# Mutational analysis of an antibody Fv against a Bradyrhizobium DUF5753 protein

The target is a DUF5753 domain-containing protein from Bradyrhizobium. The site spans a helix, neighboring strands and loops, and mixes charged side chains with aromatic ones and accessible backbone. All complexes described here are computer models, and each outcome is a prediction drawn from them, not a measurement.

Target sequence: MIIECFGGGIVRLGEPLDFRRFKLVLHADAAPGTEAWPGITLLDDRDALVSIDLVPTLAGRPDDAGWDQRYAEMVDKAREHGWIDAERHAIRAHVERMS

Starting Fv: VH: QVQLQQSGPRLVRPSQTLSLTCAISGDSVSSSNVAWSWIRQSPSRGLEWLGRTILLTKWHNDYAVSVKSRITVNPDTSRNQFTLQLNSVTPEDTALYYCARERLYPGSFPTYVDYWGQGTLVTVSS VL: QSALTQPASVSGSPGQSITISCTGTSSDVRWVNYVSWYQQHPDKAPKVLLYEATKRPSGVSSRFSGSKSGNTASLTISGLQAEDQADYHCSSFDDNDLIVFGGGTKLTVL

Here is the predicted structure of the unmutated complex.
Amino acid sequence: MIIECFGGGIVRLGEPLDFRRFKLVLHADAAPGTEAWPGITLLDDRDALVSIDLVPTLAGRPDDAGWDQRYAEMVDKAREHGWIDAERHAIRAHVERMS
Amino acid sequence: QVQLQQSGPRLVRPSQTLSLTCAISGDSVSSSNVAWSWIRQSPSRGLEWLGRTILLTKWHNDYAVSVKSRITVNPDTSRNQFTLQLNSVTPEDTALYYCARERLYPGSFPTYVDYWGQGTLVTVSS
Amino acid sequence: QSALTQPASVSGSPGQSITISCTGTSSDVRWVNYVSWYQQHPDKAPKVLLYEATKRPSGVSSRFSGSKSGNTASLTISGLQAEDQADYHCSSFDDNDLIVFGGGTKLTVL
Repeated sequence: MIIECFGGGIVRLGEPLDFRRFKLVLHADAAPGTEAWPGITLLDDRDALVSIDLVPTLAGRPDDAGWDQRYAEMVDKAREHGWIDAERHAIRAHVERMS
Repeated sequence: QVQLQQSGPRLVRPSQTLSLTCAISGDSVSSSNVAWSWIRQSPSRGLEWLGRTILLTKWHNDYAVSVKSRITVNPDTSRNQFTLQLNSVTPEDTALYYCARERLYPGSFPTYVDYWGQGTLVTVSS
Repeated sequence: QSALTQPASVSGSPGQSITISCTGTSSDVRWVNYVSWYQQHPDKAPKVLLYEATKRPSGVSSRFSGSKSGNTASLTISGLQAEDQADYHCSSFDDNDLIVFGGGTKLTVL
């Protein structure tokens, strides 16, 4: 799934049924030097932390009853990989920029 | 530059254990965001991924279903290497064996192979 | 995804473009997002050309490009050269997130 950041502080969930990856995309209208997205921390040019509790609240989340369980399983697998910041309750994601 | 150097016997008798070693230079077997795997190649089956070891919170192994009952992949942190053991071999296990490094991105579970060893042709014959 | 189908062989002339397909059988076509392509010259180990369907590692020529459509991923080689004569393998993942390879494609440059 993709955490999509747009200008105006807008965040959406893309590819919400793909549990094989978790990445952040900054769209062309996003201005990370001058704006912020609640529940998202840009660590540097390559990495971000995304609140685990933010993701189910995003526009684009399916109404599928099984989705929450599959998301929790993906988070558990990410924890085994060391991609969870336990203090911030967040998932580490690779950042991609749309030009 | 990462290099993978293979060693081990080239002839194994049926019912015995095939054992191969892969020495790593330019990286650590304990490095994050990589996995260490074995892949074999034969004319009849092409490339066949066998299994890997990966250091997460602890060491984990993943094995192909076709060999899961017979295979072990072990890291050796003191020698910076990893090994393949394939038990109860038959002539169908005759192949060119590669060790490999799989690359992960943070937040992506699928991998790809970015470095391959030189290959070891192993013949299983009486 | 249990098996990936590639053509057994393709051929082209120097300067032409050729395309090698990698077709799966899964009803979930998202496996195409994770296709990797490998080049293998005779008596040598494979070398990665592409990962995540379209991404090139550093040092791989821009003559190699990837695409995806439906249940098919494709490798395109533009400006074909004699040195491109090799075997080409696709890979992706099965239902257990373990690597699976296609049957391979022999490219002949005539």

Binder residues are marked HC (heavy chain) or LC (light chain), and unmarked residues belong to the target. Numbering is sequential along each chain and follows no antibody scheme.

In the starting model, CDR-H3 makes backbone hydrogen bonds from HC G107 to target F22 and from HC F109 to target R20. CDR-H2 lies against the helix at E80 and H81, while the light chain meets L17, D18, R20 and R21. This design is the first baseline, and each round is built on and compared with the baseline, the best design so far.

## 1. HC Y105R

HC Y105R, in CDR-H3, outperforms the starting design in silico and becomes the baseline. The tyrosine only grazes target W83, whereas the arginine lies against H94, and the backbone of neighboring HC P106 gains a hydrogen bond to that histidine. The long, flexible side chain may help the loop settle along this strand. The gain comes despite the loss of two salt bridges, LC E52 with R21 and LC D97 with K77.

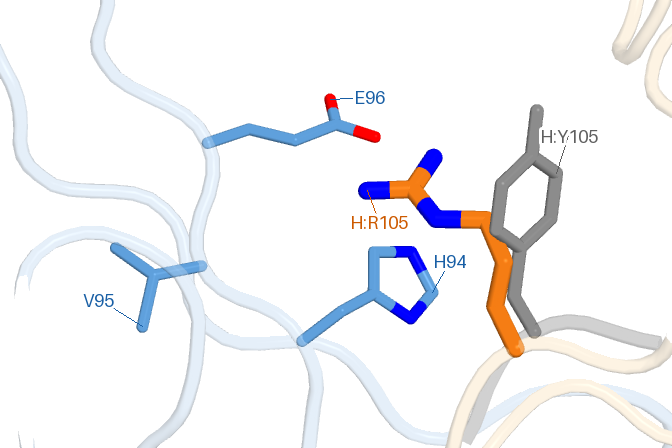
HC Y105R with target H94, V95 and E96, showing the old side chain in gray, the new one in orange and target residues in blue. The close-ups each come from a single predicted structure, whose polar contacts are dashed; a bond that most other predictions lack is treated as absent in the text.

## 2. HC F109D

HC F109D is predicted to impair binding severely and is discarded. This CDR-H3 phenylalanine nestles among target R20, M74, K77, A78, H81 and W83, and with aspartate the model finds no reliable placement for the binder. Those residues offer rings and aliphatic stretches suited to a large hydrophobic group. A small carboxylate probably leaves the space unfilled and is costly to take out of water.

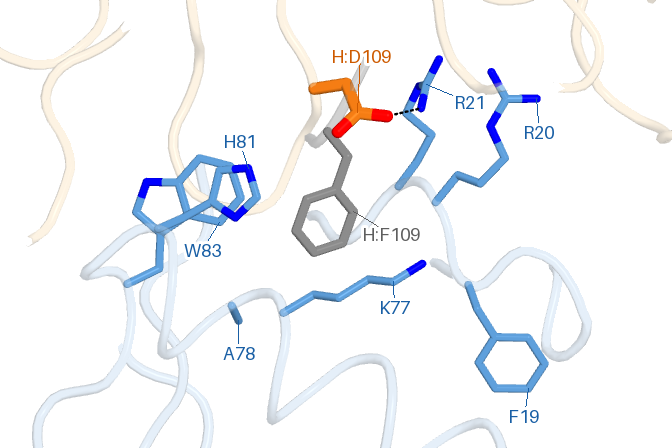
HC F109D with target R20, K77, A78, H81 and W83 among the residues drawn.

## 3. LC F93L

With LC F93L, in CDR-L3, the Fv is more likely to bind, by the model, and the mutation is carried forward. The phenylalanine has no consistent contact with the target, but the leucine rests against R20, and LC D97 now does too. Leucine's smaller size may let the loop fit more closely around the arginine in this background.

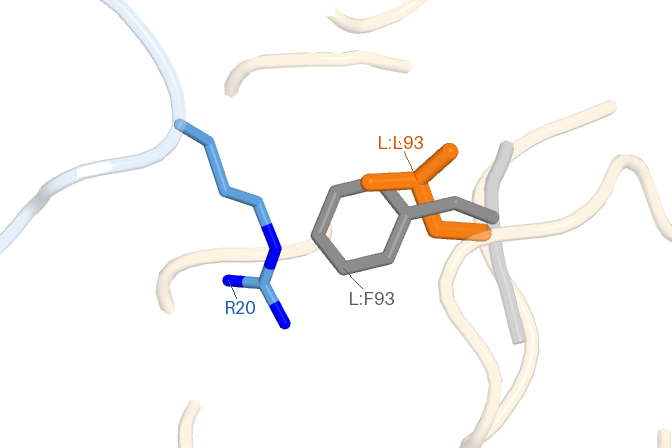
LC F93L with target R20.

## 4. HC P106E + LC R30D

HC P106E + LC R30D underperforms the baseline by a wide margin in silico, and neither mutation is kept. HC P106 sits against target R92 and hydrogen-bonds to H94 through its backbone, while the glutamate only skims R21 and K23. In CDR-L1, LC R30 contacts L17 and D18 and hydrogen-bonds to the L17 backbone. The aspartate instead forms a salt bridge with R20, but lies near the similarly charged D18.

The whole binder shifts, gaining contacts with target R46, G82 and W83, while HC L56 leaves E80 and H81 and HC N33 loses its hydrogen bond to W83. Either mutation could drive this rearrangement.

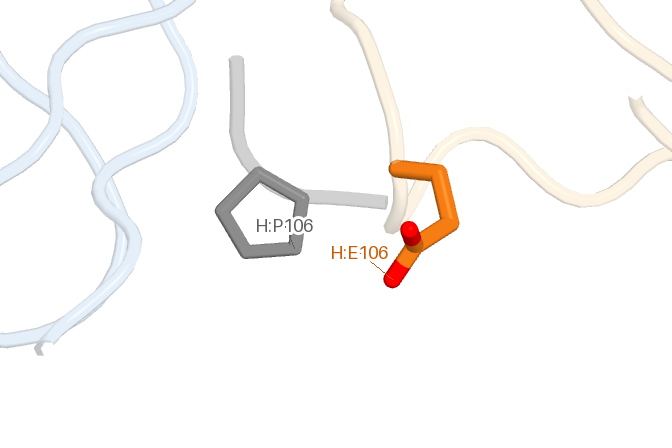
HC P106E, with the old binder laid onto the new pose and no target residue near enough to be drawn.

## 5. HC L56S

HC L56S, in CDR-H2, is predicted to be harmful, so the leucine stays. Leucine covers target E80 and H81. Serine keeps the H81 contact and hydrogen-bonds to the E80 backbone, but the backbone bond between HC T57 and E80 disappears, as does the contact of LC N33 with R21. Gains elsewhere, including a salt bridge from LC E52 to R21, do not compensate. Nonpolar bulk appears to hold this loop against the helix better than a small hydroxyl does.

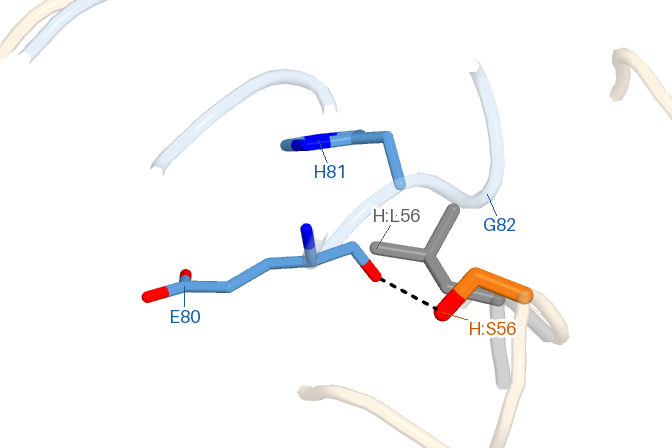
HC L56S with target E80, H81 and G82, the old binder laid onto the new pose.

## 6. LC E52D

LC E52D makes the Fv far less likely to bind, by the model, and is dropped. This CDR-L2 glutamate lies close to the like charge of target E96, and the shorter aspartate makes no lasting contact. LC N33 loses its packing against R21, while LC D97 regains its salt bridge with K77. Withdrawing from a like charge would ordinarily help, and these contacts do not explain so large a penalty.

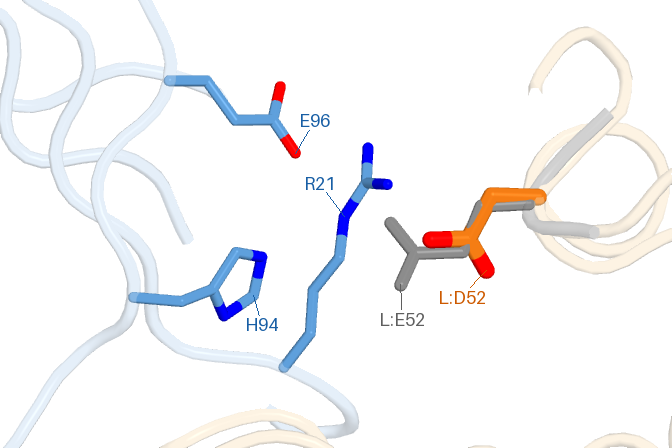
LC E52D with target R21, H94 and E96.

## 7. LC N33L + LC E52Q

The pair LC N33L + LC E52Q is predicted to be very harmful, leaving the baseline unchanged. Beforehand, LC N33 in CDR-L1 touches target R21 and LC E52 sits near E96; afterward, the modeled complex is too uncertain to assign contacts. Removing both a polar amide and a negative charge may make this surface less hospitable to R21, though the two effects cannot be separated.

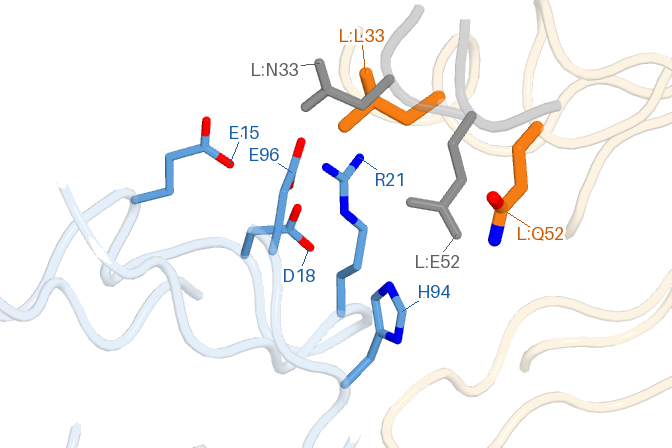
LC N33L + LC E52Q with target E15, D18, R21, H94 and E96.

## 8. HC P106D

In silico, HC P106D greatly underperforms the baseline and is not retained. The proline contacts target R92 and bonds through its backbone to H94, whereas the aspartate variant has no well-defined binding mode. Proline restricts backbone motion and may hold CDR-H3 in a shape that matches the strand. That reading also fits round 4, and here the acidic substitution is tested alone.

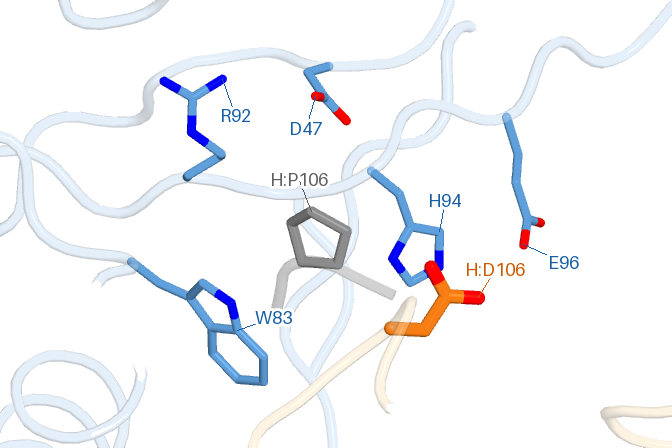
HC P106D laid onto the earlier design's pose, with target D47, W83, R92, H94 and E96.

## 9. HC L104D

HC L104D is predicted to impair binding sharply, and the baseline stands. The leucine, also in CDR-H3, leans on target W83, and the aspartate variant cannot be placed with confidence. As in round 2, the likely cause is a charge replacing a hydrophobic group beside the tryptophan ring.

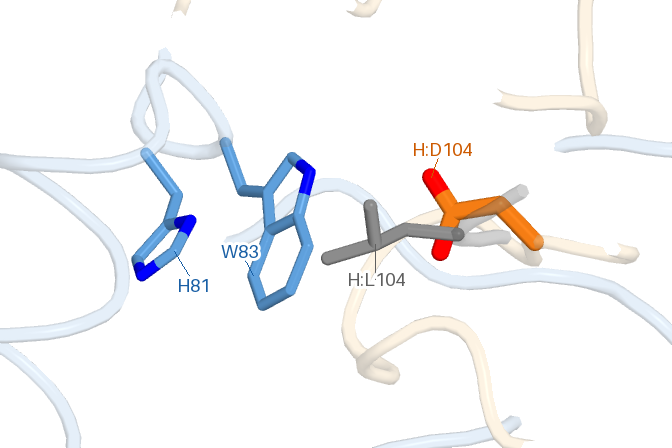
HC L104D with target H81 and W83.

## 10. HC G107T + HC P110A

HC G107T + HC P110A is predicted to improve binding, and both mutations enter the baseline. Glycine offers only its backbone bond to target F22. Threonine keeps that bond, adds hydrogen bonds to the backbones of F22 and H94, and fits against W83, R92 and A93. The alanine only brushes R20, where the proline packed.

Nearby, HC P106 now packs against H94, and HC S108 and LC D94 gain hydrogen bonds to R20. HC N33 and HC L104 lose their contacts with W83, and HC R105 its packing on H94. Threonine's added contacts are a plausible source of the gain, but neither mutation is made alone.

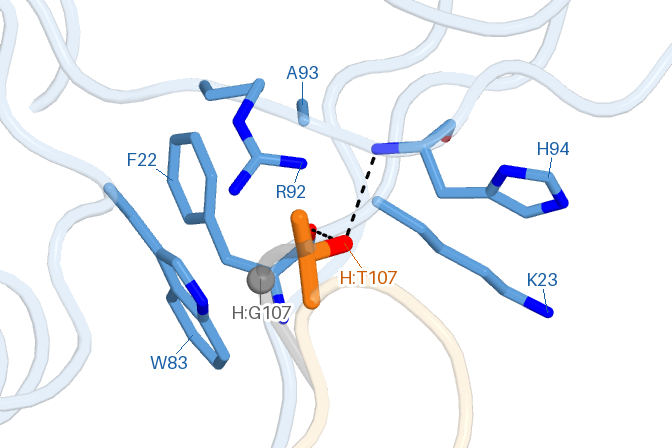
HC G107T with target F22, K23, W83, R92, A93 and H94.

## 11. HC T107N

By the model, HC T107N leaves the Fv much less likely to bind, so threonine is retained. Asparagine preserves the backbone pairing with target F22 and the packing against W83 and A93. Its side chain bonds to the backbones of R92 and H94 instead of F22 and H94, and packing against R92 is lost. These changes look modest for the penalty, suggesting that the exact geometry of the polar group matters.

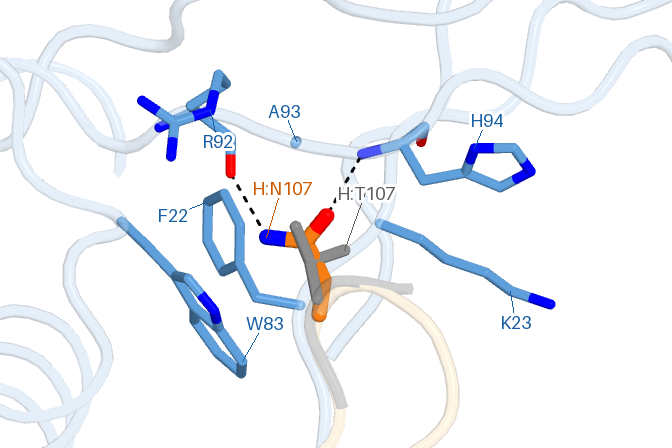
HC T107N with target F22, W83, R92, A93 and H94 among the residues drawn.

## 12. HC S108T

HC S108T is predicted to be harmless but no better, and the baseline keeps its serine. Serine hydrogen-bonds to the backbone of target R20, whereas threonine, with its extra methyl group, rests against R21. One small interaction seems to substitute for the other.

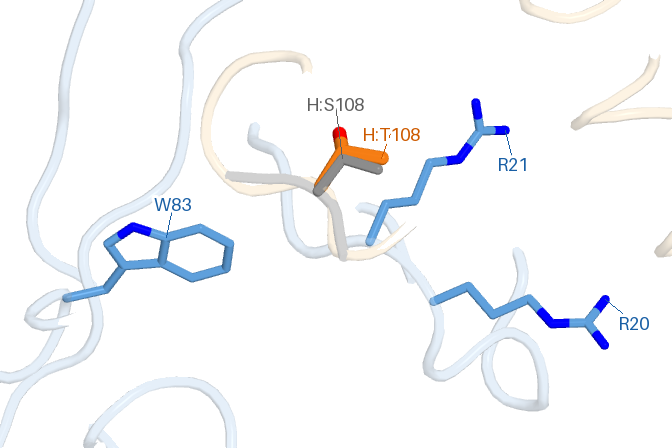
HC S108T with target R20, R21 and W83.

## 13. HC P106N + HC T107S

HC P106N + HC T107S underperforms heavily in silico and is set aside. The proline's packing against target H94 gives way to glancing contacts with D47, W83, R92 and H94. Serine keeps the backbone pairing with F22, touches that residue and bonds to the R92 backbone, but lacks threonine's packing against W83, R92 and A93.

HC S108 also loses its bond to R20, and new links from HC R105 to H94 and LC K55 to E96 do not offset the losses. The missing proline ring and threonine methyl may both loosen the loop, in unknown proportions.

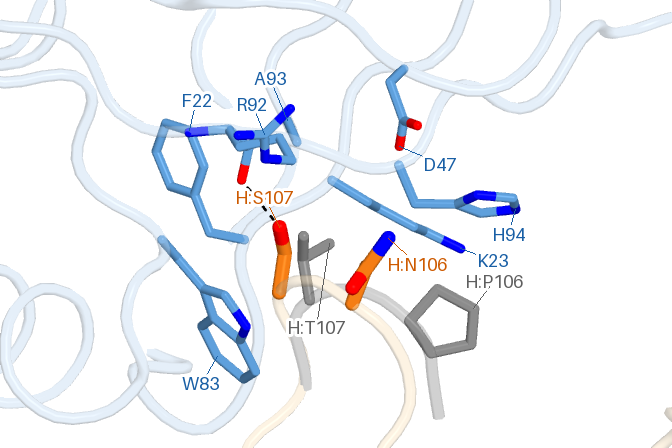
HC P106N + HC T107S with target F22, K23, D47, W83, R92, A93 and H94.

## 14. HC T107L

HC T107L is predicted to be strongly harmful and is not carried forward. Leucine maintains the backbone pairing with target F22 and contacts W83, R92, A93 and H94, but cannot make threonine's side-chain hydrogen bonds to the F22 and H94 backbones. A larger, purely hydrophobic group probably leaves those polar atoms without a partner.

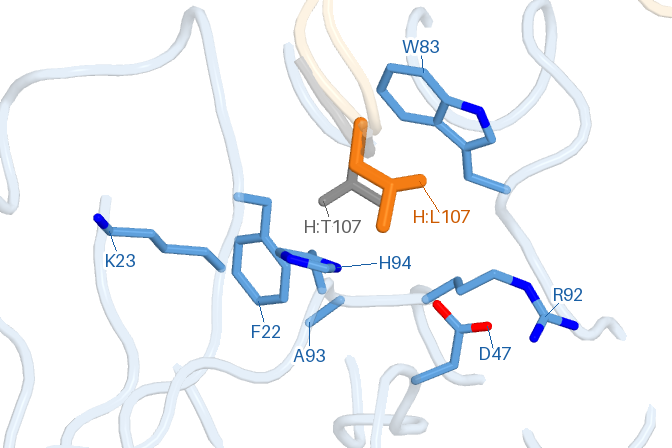
HC T107L with target F22, K23, D47, W83, R92, A93 and H94.

## 15. HC H60K + LC L93F

HC H60K + LC L93F outperforms the baseline in silico, and both mutations are kept. In CDR-H2, the histidine has no stable target contact, while the longer, positively charged lysine forms a salt bridge with E80. LC L93F reverses round 3, but the phenylalanine now contacts R20 as the leucine did, perhaps because CDR-H3 has since changed. HC S108 gains packing against R21, and LC D97 loses its packing against R20. The salt bridge is a reasonable explanation, although this round does not isolate it.

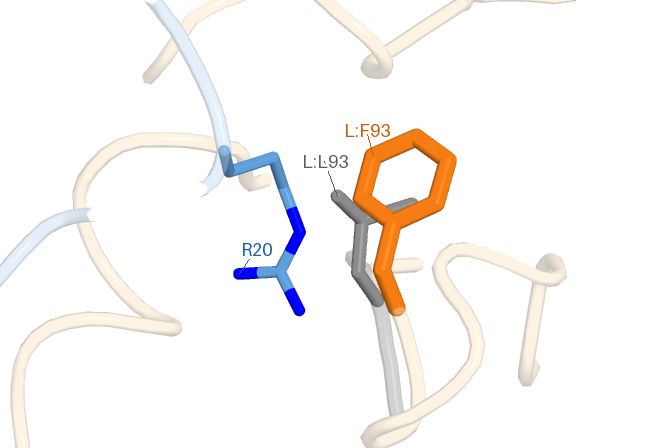
LC L93F with target R20.

## The resulting design

The design from round 15 is the best overall and far outperforms the starting Fv in silico. It carries HC H60K + HC Y105R + HC G107T + HC P110A with the original light chain, and its interface is modeled with confidence.

Final Fv: VH: QVQLQQSGPRLVRPSQTLSLTCAISGDSVSSSNVAWSWIRQSPSRGLEWLGRTILLTKWKNDYAVSVKSRITVNPDTSRNQFTLQLNSVTPEDTALYYCARERLRPTSFATYVDYWGQGTLVTVSS VL: QSALTQPASVSGSPGQSITISCTGTSSDVRWVNYVSWYQQHPDKAPKVLLYEATKRPSGVSSRFSGSKSGNTASLTISGLQAEDQADYHCSSFDDNDLIVFGGGTKLTVL

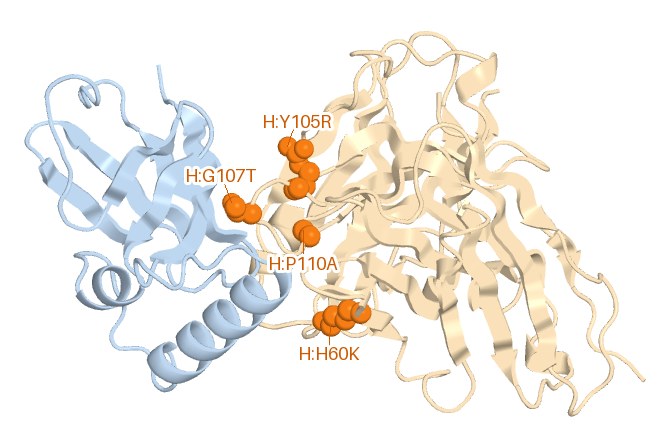
The whole final complex, with the target in pale blue, the binder in pale orange and side chains that differ from the start as orange spheres.

## What the target wants from a binder

The predictions favor a CDR-H3 that pairs with the target backbone at R20 and F22 and places a large hydrophobic group, HC F109, between R20, the helix and W83. At HC 107 they favor threonine, which combines compact packing with a hydroxyl for the target backbone, over asparagine or leucine. Proline is preferred at HC 106 and arginine over tyrosine at HC 105, while HC 108 accepts serine or threonine.

Around this core, the models favor leucine over serine at HC 56, against E80 and H81. Lysine at HC 60 and alanine at HC 110 are supported only as members of pairs. In the final model, LC R30 and LC Y34 engage the stretch from L17 to R21, and LC D97 forms salt bridges with R20 and K77. Either leucine or phenylalanine at LC 93 can contact R20, depending on the background.

The predictions argue against aspartate at HC 104, HC 106 or HC 109, and against shortening LC E52 or changing it together with LC N33. Although the site is rich in arginine and lysine, every round that adds a negative charge is predicted to impair binding. The models instead favor hydrophobic packing and precisely placed hydrogen bonds to the target backbone.